# Designing an antibody Fv against a Rotaria DRBM domain-containing protein

This site on a DRBM domain-containing protein from Rotaria posed a mixed chemical problem. Exposed hydrophobic side chains lay among acidic and basic ones, across strands, helices and loops. A binder had to cover the greasy surfaces while compensating the polar groups for the water they lost.

Target: MQQASPIKVINDLARRNKIFVEYRLEKESGPAHAKIYTVRLYVGDKDYVGTERSIKLAQRAAAQLALDDHRNLLITNNYDQDISQTNGKIYS

Starting Fv: VH: QVQLVQSGAEVKKPGASVKVSCETSGYDFTKDVISWVRQAPGHGLEWMGWIIVESGRTNYAQKLQGRVTMTTDTSTSTAYMELRSLRSDDTAVYYCARTDIVDRVLAYWGQGTLVTVSS VL: DIQMTQSPSSVSASVGDRVTITCRASQGIDDYLAWFQHKPGKAPKLLIYAADNLQSGVPSRFSGSGSGTDFTLTISSLQPEDFATYYCQQYFLTPYTFGQGTRLEIK

Here is the predicted structure of the unmutated complex.
């Protein structure tokens, strides 16, 4: 039921933290019927690479790596606070 | 109010270089991403690249790699685009545009700078 | 690169007409699609972002729709000041790319 795209989750977290997110098509390789795409995702100064058979899948792979690395992202505190709601602040 | 004011028109010979300036005001330049877009006569808009002001990291369109340099001067809130080894097909109006760090859209544009490359 | 293809290349219409311009991406771009209006001698003007969000200050007769690969810009009742060239632009990933443009002429 909850299938939020890693792309959407990373973009939303970065937006809340005013961190610039960039998806860059780095490479297209292979024959026309079996193209491979490499996408590099920057979240601030951190970068993550996805390589898949479509641009969107490569972006999702890179975004998933960023989510897996959440402890090292500048946006981790707001993400953890949003899900835990432990600091007592009221947000509208 | 947000403003981007570009340097004036230039006429250059093939092989020369051009450096276009884009002076910004009305917002925090250091939190900005400045894109450059050009339009050759009779053609559509072409994204050239951007520079992230805070980090200095650039992203250039592949066809321009090796010929373009984008820089900033935060003391004057000014972005620069230098294009080297000019060819006649580089004749175009060059625009700078603010790329919002949150939305990544090009909401604010400079007035454009015509660069004419001819013998 | 993600190629953006607009249709039609040009359109002639009368004041009051409903005009629709289409844009197709060569690969899926979700809703990371913007529409620009460009008049001679002026900078491009952002009309629509995220496929269907109206930019502040843009008249409500402009609207956008679509997701994935197929997008439309609609002007519900054409005004004389709408004479311009219209561009779609994907910002899903760099290099950002624009459609070739649609020139709208007012009869």
């Amino acid at each position: 039921m909850q299938q939020a795209s890693p792309i959407k989750v990373i973009n939303d977290l970065a937006r809340r933290n005013k961190i610039f997110v960039e998806y860059r098509l780095e490479k297209e390789s292979g024959p026309a019927h079996a193209k491979i795409y490499t996408v590099r995702l920057y979240v601030g100064d951190k970068d993550y690479v996805g390589t898949e058979r479509s641009i969107k899948l490569a972006q999702r792979a890179a975004a998933q790596l960023a989510l897996d690395d959440h402890r090292n992202l500048l946006i981790t505190n707001n993400y953890d606070q949003d899900i835990s709601q432990t600091n007592g602040k009221i947000y509208s | 109010q947000v403003q981007l004011v570009q340097s004036g028109a230039e006429v250059k010979k093939p092989g020369a270089s051009v450096k276009v300036s884009c002076e910004t005001s009305g917002y925090d330049f250091t939190k900005d991403v400045i894109s450059w877009v050009r339009q050759a006569p009779g053609h559509g808009l072409e994204w050239m690249g951007w520079i992230i002001v805070e980090s200095g990291r650039t992203n250039y369109a592949q066809k321009l790699q090796g010929r373009v340099t984008m820089t900033t001067d935060t003391s004057t809130s000014t972005a620069y685009m230098e294009l080297r080894s000019l060819r006649s097909d580089d004749t175009a109006v060059y625009y700078c545009a603010r790329t919002d760090i949150v939305d990544r859209v090009l909401a604010y544009w400079g007035q454009g700078t015509l660069v004419t490359v001819s013998s | 690169d993600i190629q953006m293809t607009q249709s039609p290349s040009s359109v002639s219409a009368s004041v009051g007409d409903r005009v629709t311009i289409t844009c197709r991406a060569s690969q899926g771009i979700d809703d990371y699609l913007a529409w620009f209006q460009h008049k001679p001698g002026k900078a491009p003007k952002l009309l629509i972002y995220a496929a269907d969000n109206l930019q502040s200050g843009v008249p409500s007769r402009f609207s956008g729709s679509g997701s994935g690969t197929d997008f439309t810009l609609t002007i519900s009742s054409l005004q004389p000041e709408d004479f311009a060239t219209y561009y779609c632009q994907q910002y899903f990933l760099t290099p950002y790319t624009f459609g070739q443009g649609t020139r709208l002429e007012i009869k």

All structures and outcomes came from computation, and none was measured experimentally. H: and L: mark the binder's heavy and light chains, unprefixed residues belong to the target, and numbering is sequential along each chain. Each trial modified the template, meaning the best design up to that point.

## Trial 1: H:V33L

H:V33 in CDR-H1 rested against F20, in a target loop. With leucine there, predicted binding was much weaker. The complex could not be modelled reliably, possibly because the longer side chain crowded the ring.

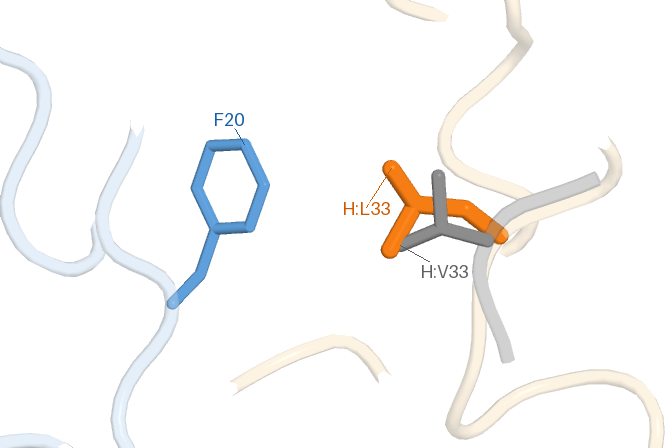
H:V33L is shown beside F20, with the old side chain gray, the new one orange and the target blue. Throughout, dashed lines are the polar contacts of just the one model drawn; only those that persist from model to model count as bonds in the text.

## Trial 2: H:D100E/L:F92Y/L:T94R

H:D100 in CDR-H3 grazed F20. In CDR-L3, L:F92 touched Q59 and made a backbone hydrogen bond to it, while L:T94 paired its backbone with those of Y23 and L25. The triple mutant was far inferior by the score. It had no dependable pose, and no single mutation could be blamed.

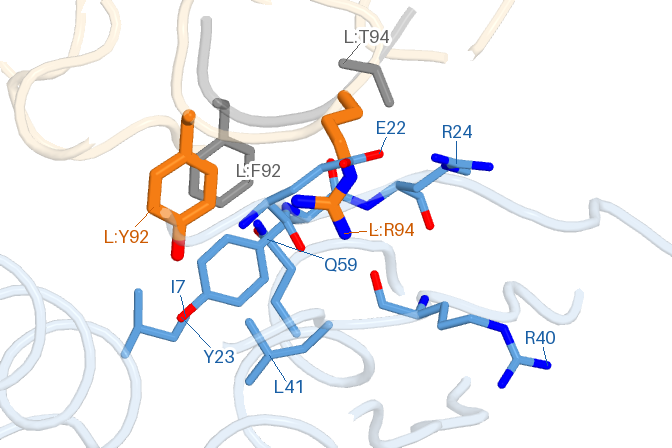
L:T94R and L:F92Y are laid onto the template's pose near E22, Y23, R24 and Q59.

## Trial 3: H:W50T/H:T58M/L:Y32W

In CDR-H2, H:W50 lay against F20 and E22, and H:T58 made a backbone hydrogen bond to R24. L:Y32 in CDR-L1 hydrogen-bonded to N11. The variant was predicted to bind more weakly.

H:T50 and H:M58 hardly reached the target, L:W32 met N11 without the hydrogen bond, and the L:D30 salt bridge to K56 disappeared. A few new contacts elsewhere apparently did not compensate. Uncovering F20 was one plausible cost among several.

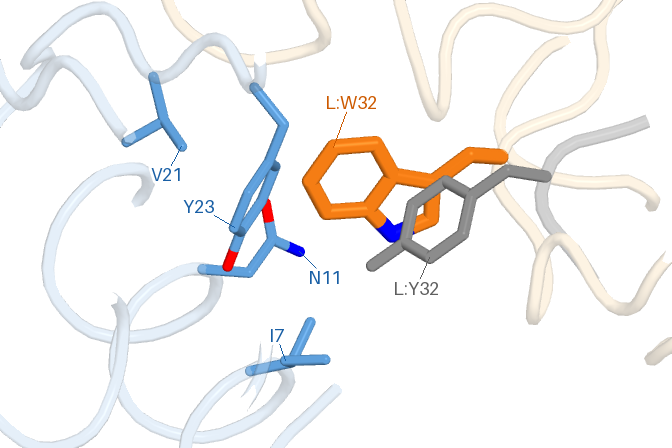
L:Y32W appears with I7, N11, V21 and Y23.

## Trial 4: L:Y96L

L:Y96 in CDR-L3 had no lasting contact with the target. Leucine made predicted binding much stronger, and this variant became the template. L:L96 made no regular contact either, but L:Q27 gained a hydrogen bond to Y37. The smaller side chain may have let nearby loops settle differently, although the contacts alone did not explain so large a gain.

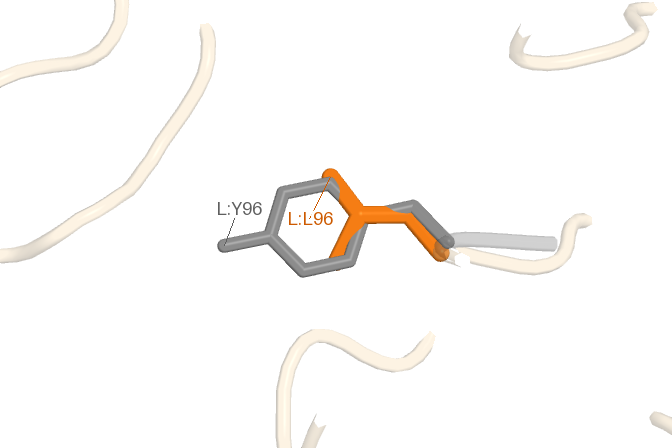
L:Y96L is shown with no target residue near enough to draw.

## Trial 5: H:V33W/H:R57Q/H:N59D

H:V33 touched F20. In CDR-H2, H:R57 formed a salt bridge with E22, leaned on Y42 and lay near the like-charged R24, while H:N59 hydrogen-bonded to E22 and touched R24. Together the mutations left predicted binding far weaker, and no trustworthy complex emerged. Bulk beside F20, a missing salt bridge or a carboxylate facing E22 could each have contributed.

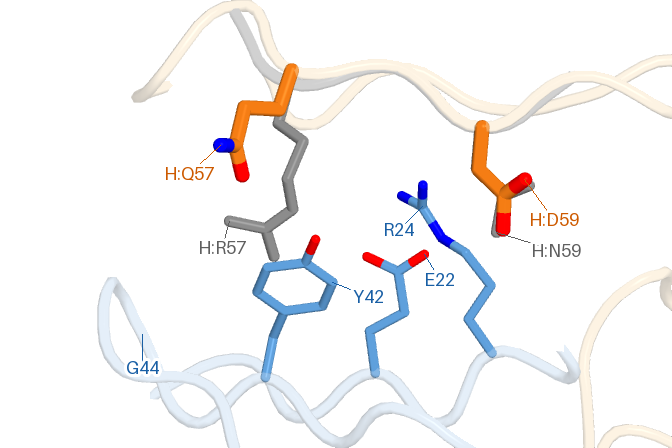
H:R57Q and H:N59D are overlaid on the template's pose beside E22, R24, Y42 and G44.

## Trial 6: H:V33M

Methionine replaced the valine that touched F20. By the score, the result was far inferior. Its placement was uncertain, as with the leucine and tryptophan variants, suggesting that even a flexible side chain needed more room than this position offered.

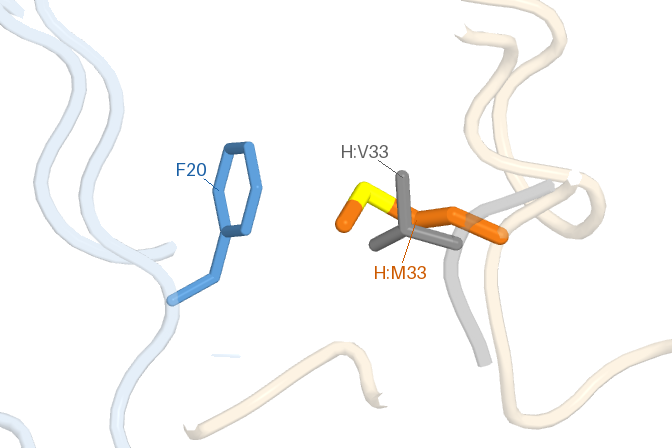
H:V33M is drawn next to F20.

## Trial 7: H:T99V

H:T99 in CDR-H3 also lay against F20. The valine variant was predicted to bind more tightly and became the template. H:V99 kept the contact, and H:W50 gained a hydrogen bond to E22. Exchanging a hydroxyl for a methyl preserved the branched shape and probably gave the phenyl ring a more suitable nonpolar neighbour.

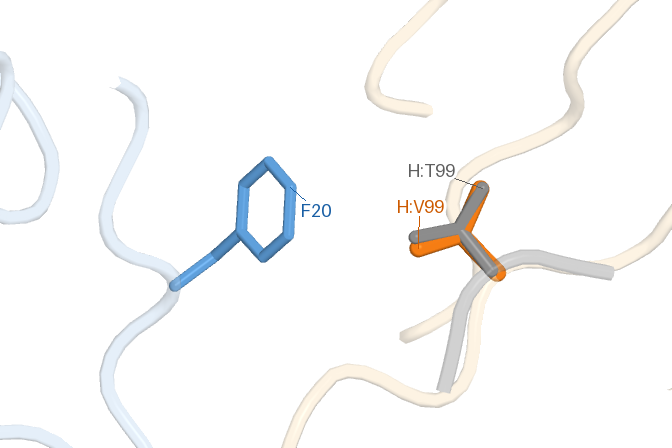
H:T99V is shown with F20.

## Trial 8: L:T94V

Besides its backbone pairing with Y23 and L25, L:T94 hydrogen-bonded through its side chain to the backbone of Y23. Predicted binding became much weaker with valine.

L:V94 kept the pairing and touched E22 and R24, but lacked the hydroxyl bond. H:R57 also lost its links to G44 and D45. The same exchange had helped beside F20, but here it removed a hydroxyl with a partner on the target, which likely explained the difference.

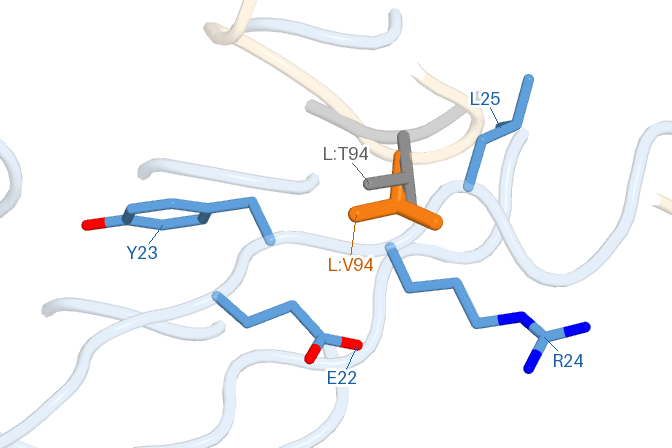
L:T94V appears alongside E22, Y23, R24 and L25.

## Trial 9: H:N59V

H:N59 offered E22 a hydrogen bond and rested on R24. With valine, the Fv was predicted to bind far more weakly. The R24 contact survived, but E22 lost its hydrogen bonds from both this position and H:W50. The salt bridge from H:R57 to D45 and the contact of L:F92 with I55 also went. The amide seemed to support a wider polar network.

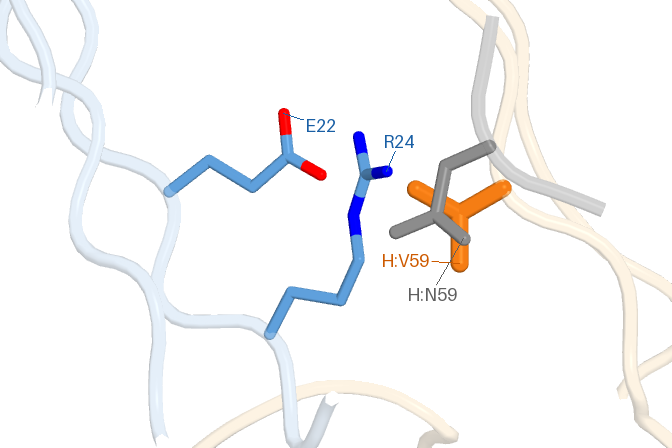
H:N59V is drawn with E22 and R24.

## Trial 10: L:T94Q

Glutamine replaced the threonine bonded to the Y23 and L25 backbones. This variant was inferior by the score. L:Q94 retained the backbone pairing and lay along E22, Y23 and R24, but lost the side-chain bond. Hydrogen bonds from H:N59 to E22 and L:Q27 to Y37 vanished too. Though polar, glutamine was probably too long to reproduce threonine's geometry.

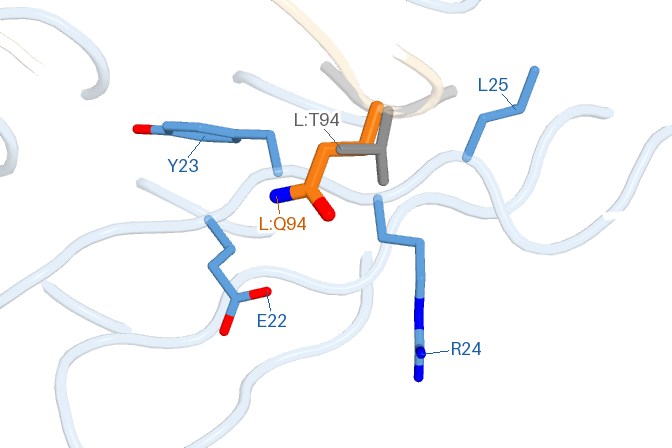
L:T94Q is shown near E22, Y23, R24 and L25.

## Trial 11: L:T94Y

The same threonine, paired with Y23 and L25, became tyrosine. Much weaker predicted binding followed, with no reliable binding arrangement. Tyrosine carries its hydroxyl at the end of a large ring, which presumably could not fit so close to the strand.

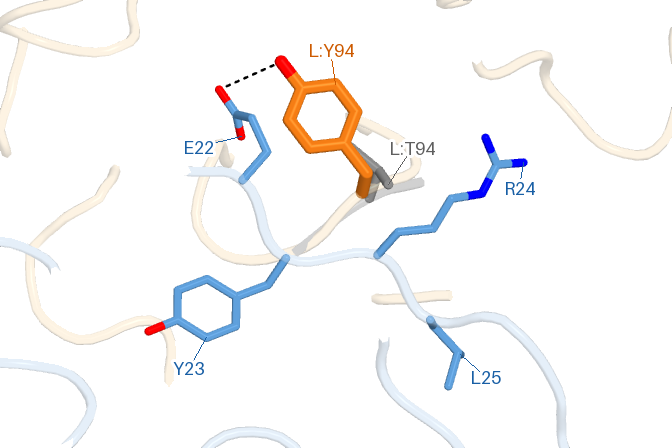
L:T94Y is displayed with E22, Y23, R24 and L25.

## Trial 12: H:S55N/H:V102S/L:L93V

H:S55 in CDR-H2 just reached D45, H:V102 in CDR-H3 touched R15, and L:L93 in CDR-L3 sat against Y23, L25 and I55. The combination was superior by the score, and all three mutations entered the template.

H:N55 hydrogen-bonded to D45, which lost its salt bridge with H:R57. H:S102 still touched R15, and L:V93 added R24 to the leucine's contacts. Asparagine's longer reach or valine's compact fit may have helped, but no mutation was tested alone.

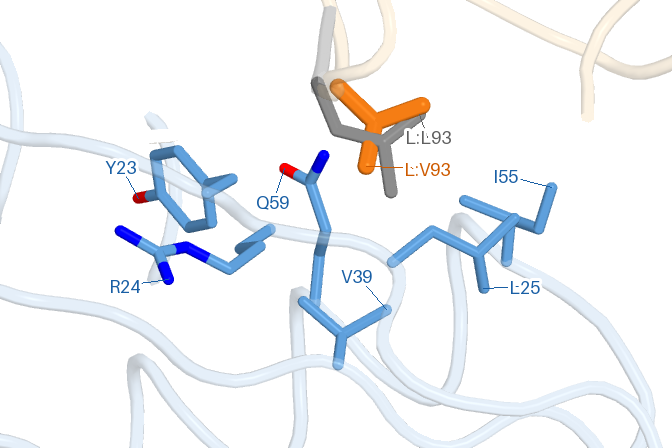
L:L93V appears among Y23, R24, L25, V39, I55 and Q59.

## Trial 13: H:R57K

H:R57, still near R24, formed a salt bridge with E22, touched Y42 and hydrogen-bonded to the G44 backbone. Lysine left predicted binding about the same, so the template kept arginine. H:K57 only brushed Y42 and G44, and H:N55 lost its bond to D45. The contacts did not explain this tolerance, though less repulsion from R24 may have offset the losses.

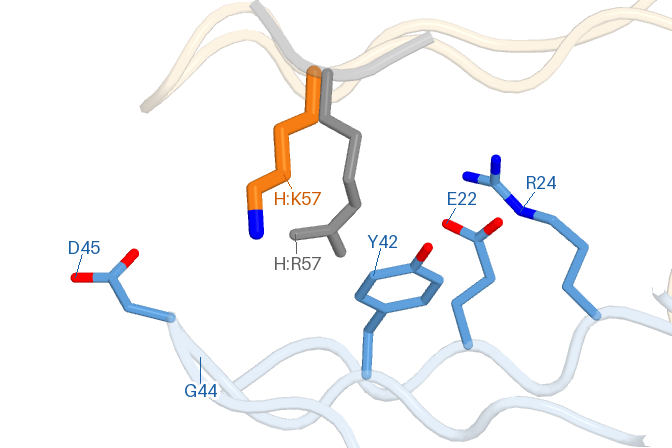
H:R57K is shown with E22, R24, Y42, G44 and D45.

## Trial 14: H:D103N

H:D103 in CDR-H3 had formed a salt bridge with R15 in the starting design but had no persistent contact in the template. Asparagine was comparable by the score and was not adopted. It too lacked a stable partner, suggesting that the charge mattered little by this stage.

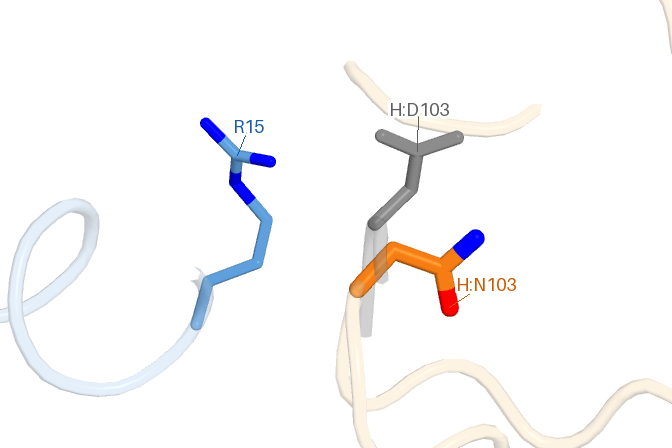
H:D103N is drawn with R15.

## Trial 15: H:T58F

H:T58 engaged R24 through a backbone hydrogen bond. The phenylalanine variant was predicted to bind about as tightly, and the template stood. The bond persisted, presumably because it depended little on the side chain.

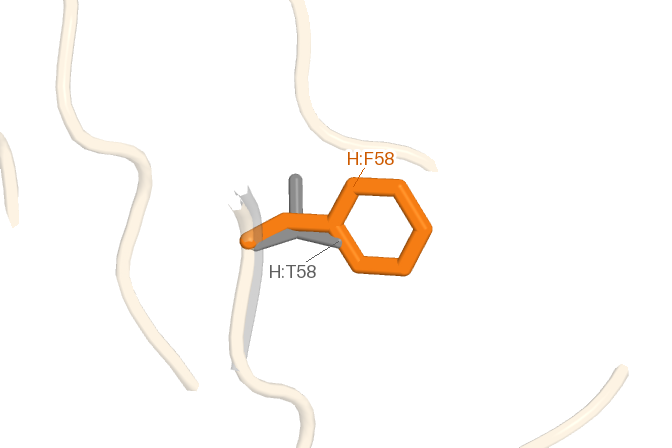
H:T58F appears without any target residue close enough to include.

## Trial 16: H:K31M

H:K31 in CDR-H1 did not consistently touch the target. Predicted binding was essentially unchanged with methionine, which was not carried forward. H:M31 skimmed K18, probably too lightly to matter.

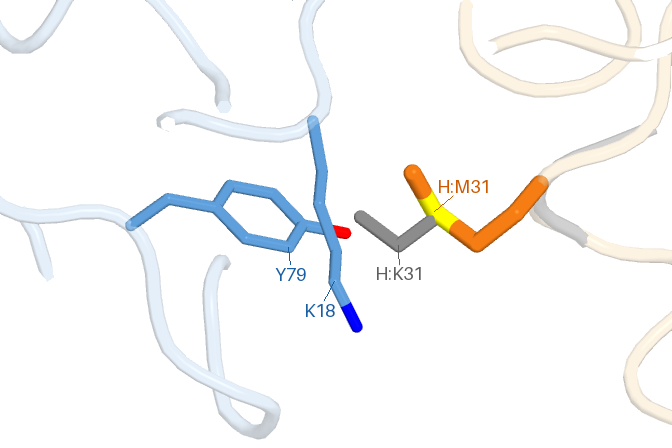
H:K31M is shown near K18 and Y79, with the old binder laid onto the new pose.

## Trial 17: H:I101P

H:I101 in CDR-H3 rested on F20. By the score, proline was about equal, and isoleucine stayed. H:P101 scarcely touched the ring, and H:R104 lost contact with V21, so these contacts appeared to contribute little.

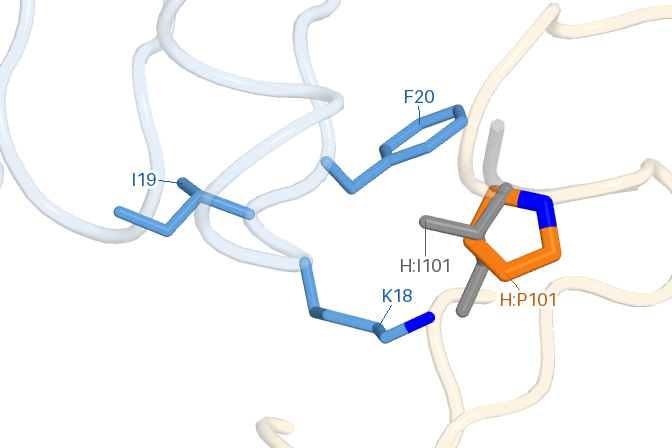
H:I101P is displayed beside K18, I19 and F20.

## The resulting design

The best design was the variant from trial 12, carrying H:S55N/H:T99V/H:V102S/L:L93V/L:Y96L. It was predicted to bind far more tightly than the starting Fv, and its interface was modelled with confidence.

Final Fv: VH: QVQLVQSGAEVKKPGASVKVSCETSGYDFTKDVISWVRQAPGHGLEWMGWIIVENGRTNYAQKLQGRVTMTTDTSTSTAYMELRSLRSDDTAVYYCARVDISDRVLAYWGQGTLVTVSS VL: DIQMTQSPSSVSASVGDRVTITCRASQGIDDYLAWFQHKPGKAPKLLIYAADNLQSGVPSRFSGSGSGTDFTLTISSLQPEDFATYYCQQYFVTPLTFGQGTRLEIK

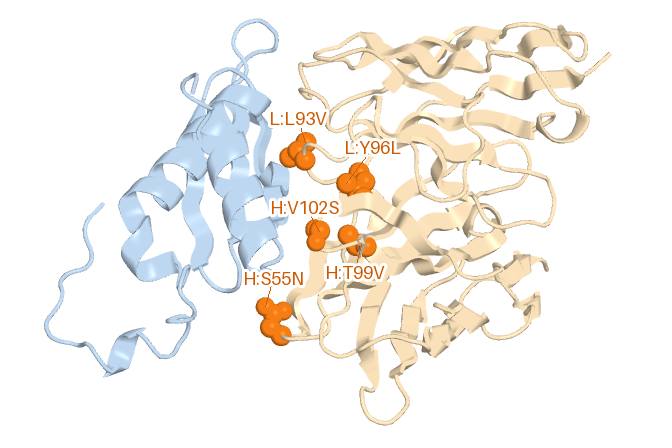
The whole final complex shows the target in pale blue and the binder in pale orange, with side chains that differ from the start as orange spheres.

## What this target wanted from a binder

Around F20, the predictions favored a fitted nonpolar surface, with compact valines at H:33 and H:99 alongside H:W50 and H:I52. Along the target strand, they favored threonine at L:94, whose hydroxyl supplemented the backbone pairing, and asparagine at H:59 as a hydrogen-bond donor to E22. L:F92 and L:V93 covered the region around I55.

Away from direct contact, leucine was strongly preferred to tyrosine at L:96. H:N55, H:S102 and L:V93 were favored only as a group, and the single mutations at H:31, H:57, H:58, H:101 and H:103 made little difference.

The predictions argued against enlarging H:V33, making H:N59 nonpolar, or giving L:94 a side chain that was longer or lacked the hydroxyl. Replacing a polar side chain with valine was favored beside the phenyl ring and disfavored where it removed a hydrogen bond to the target.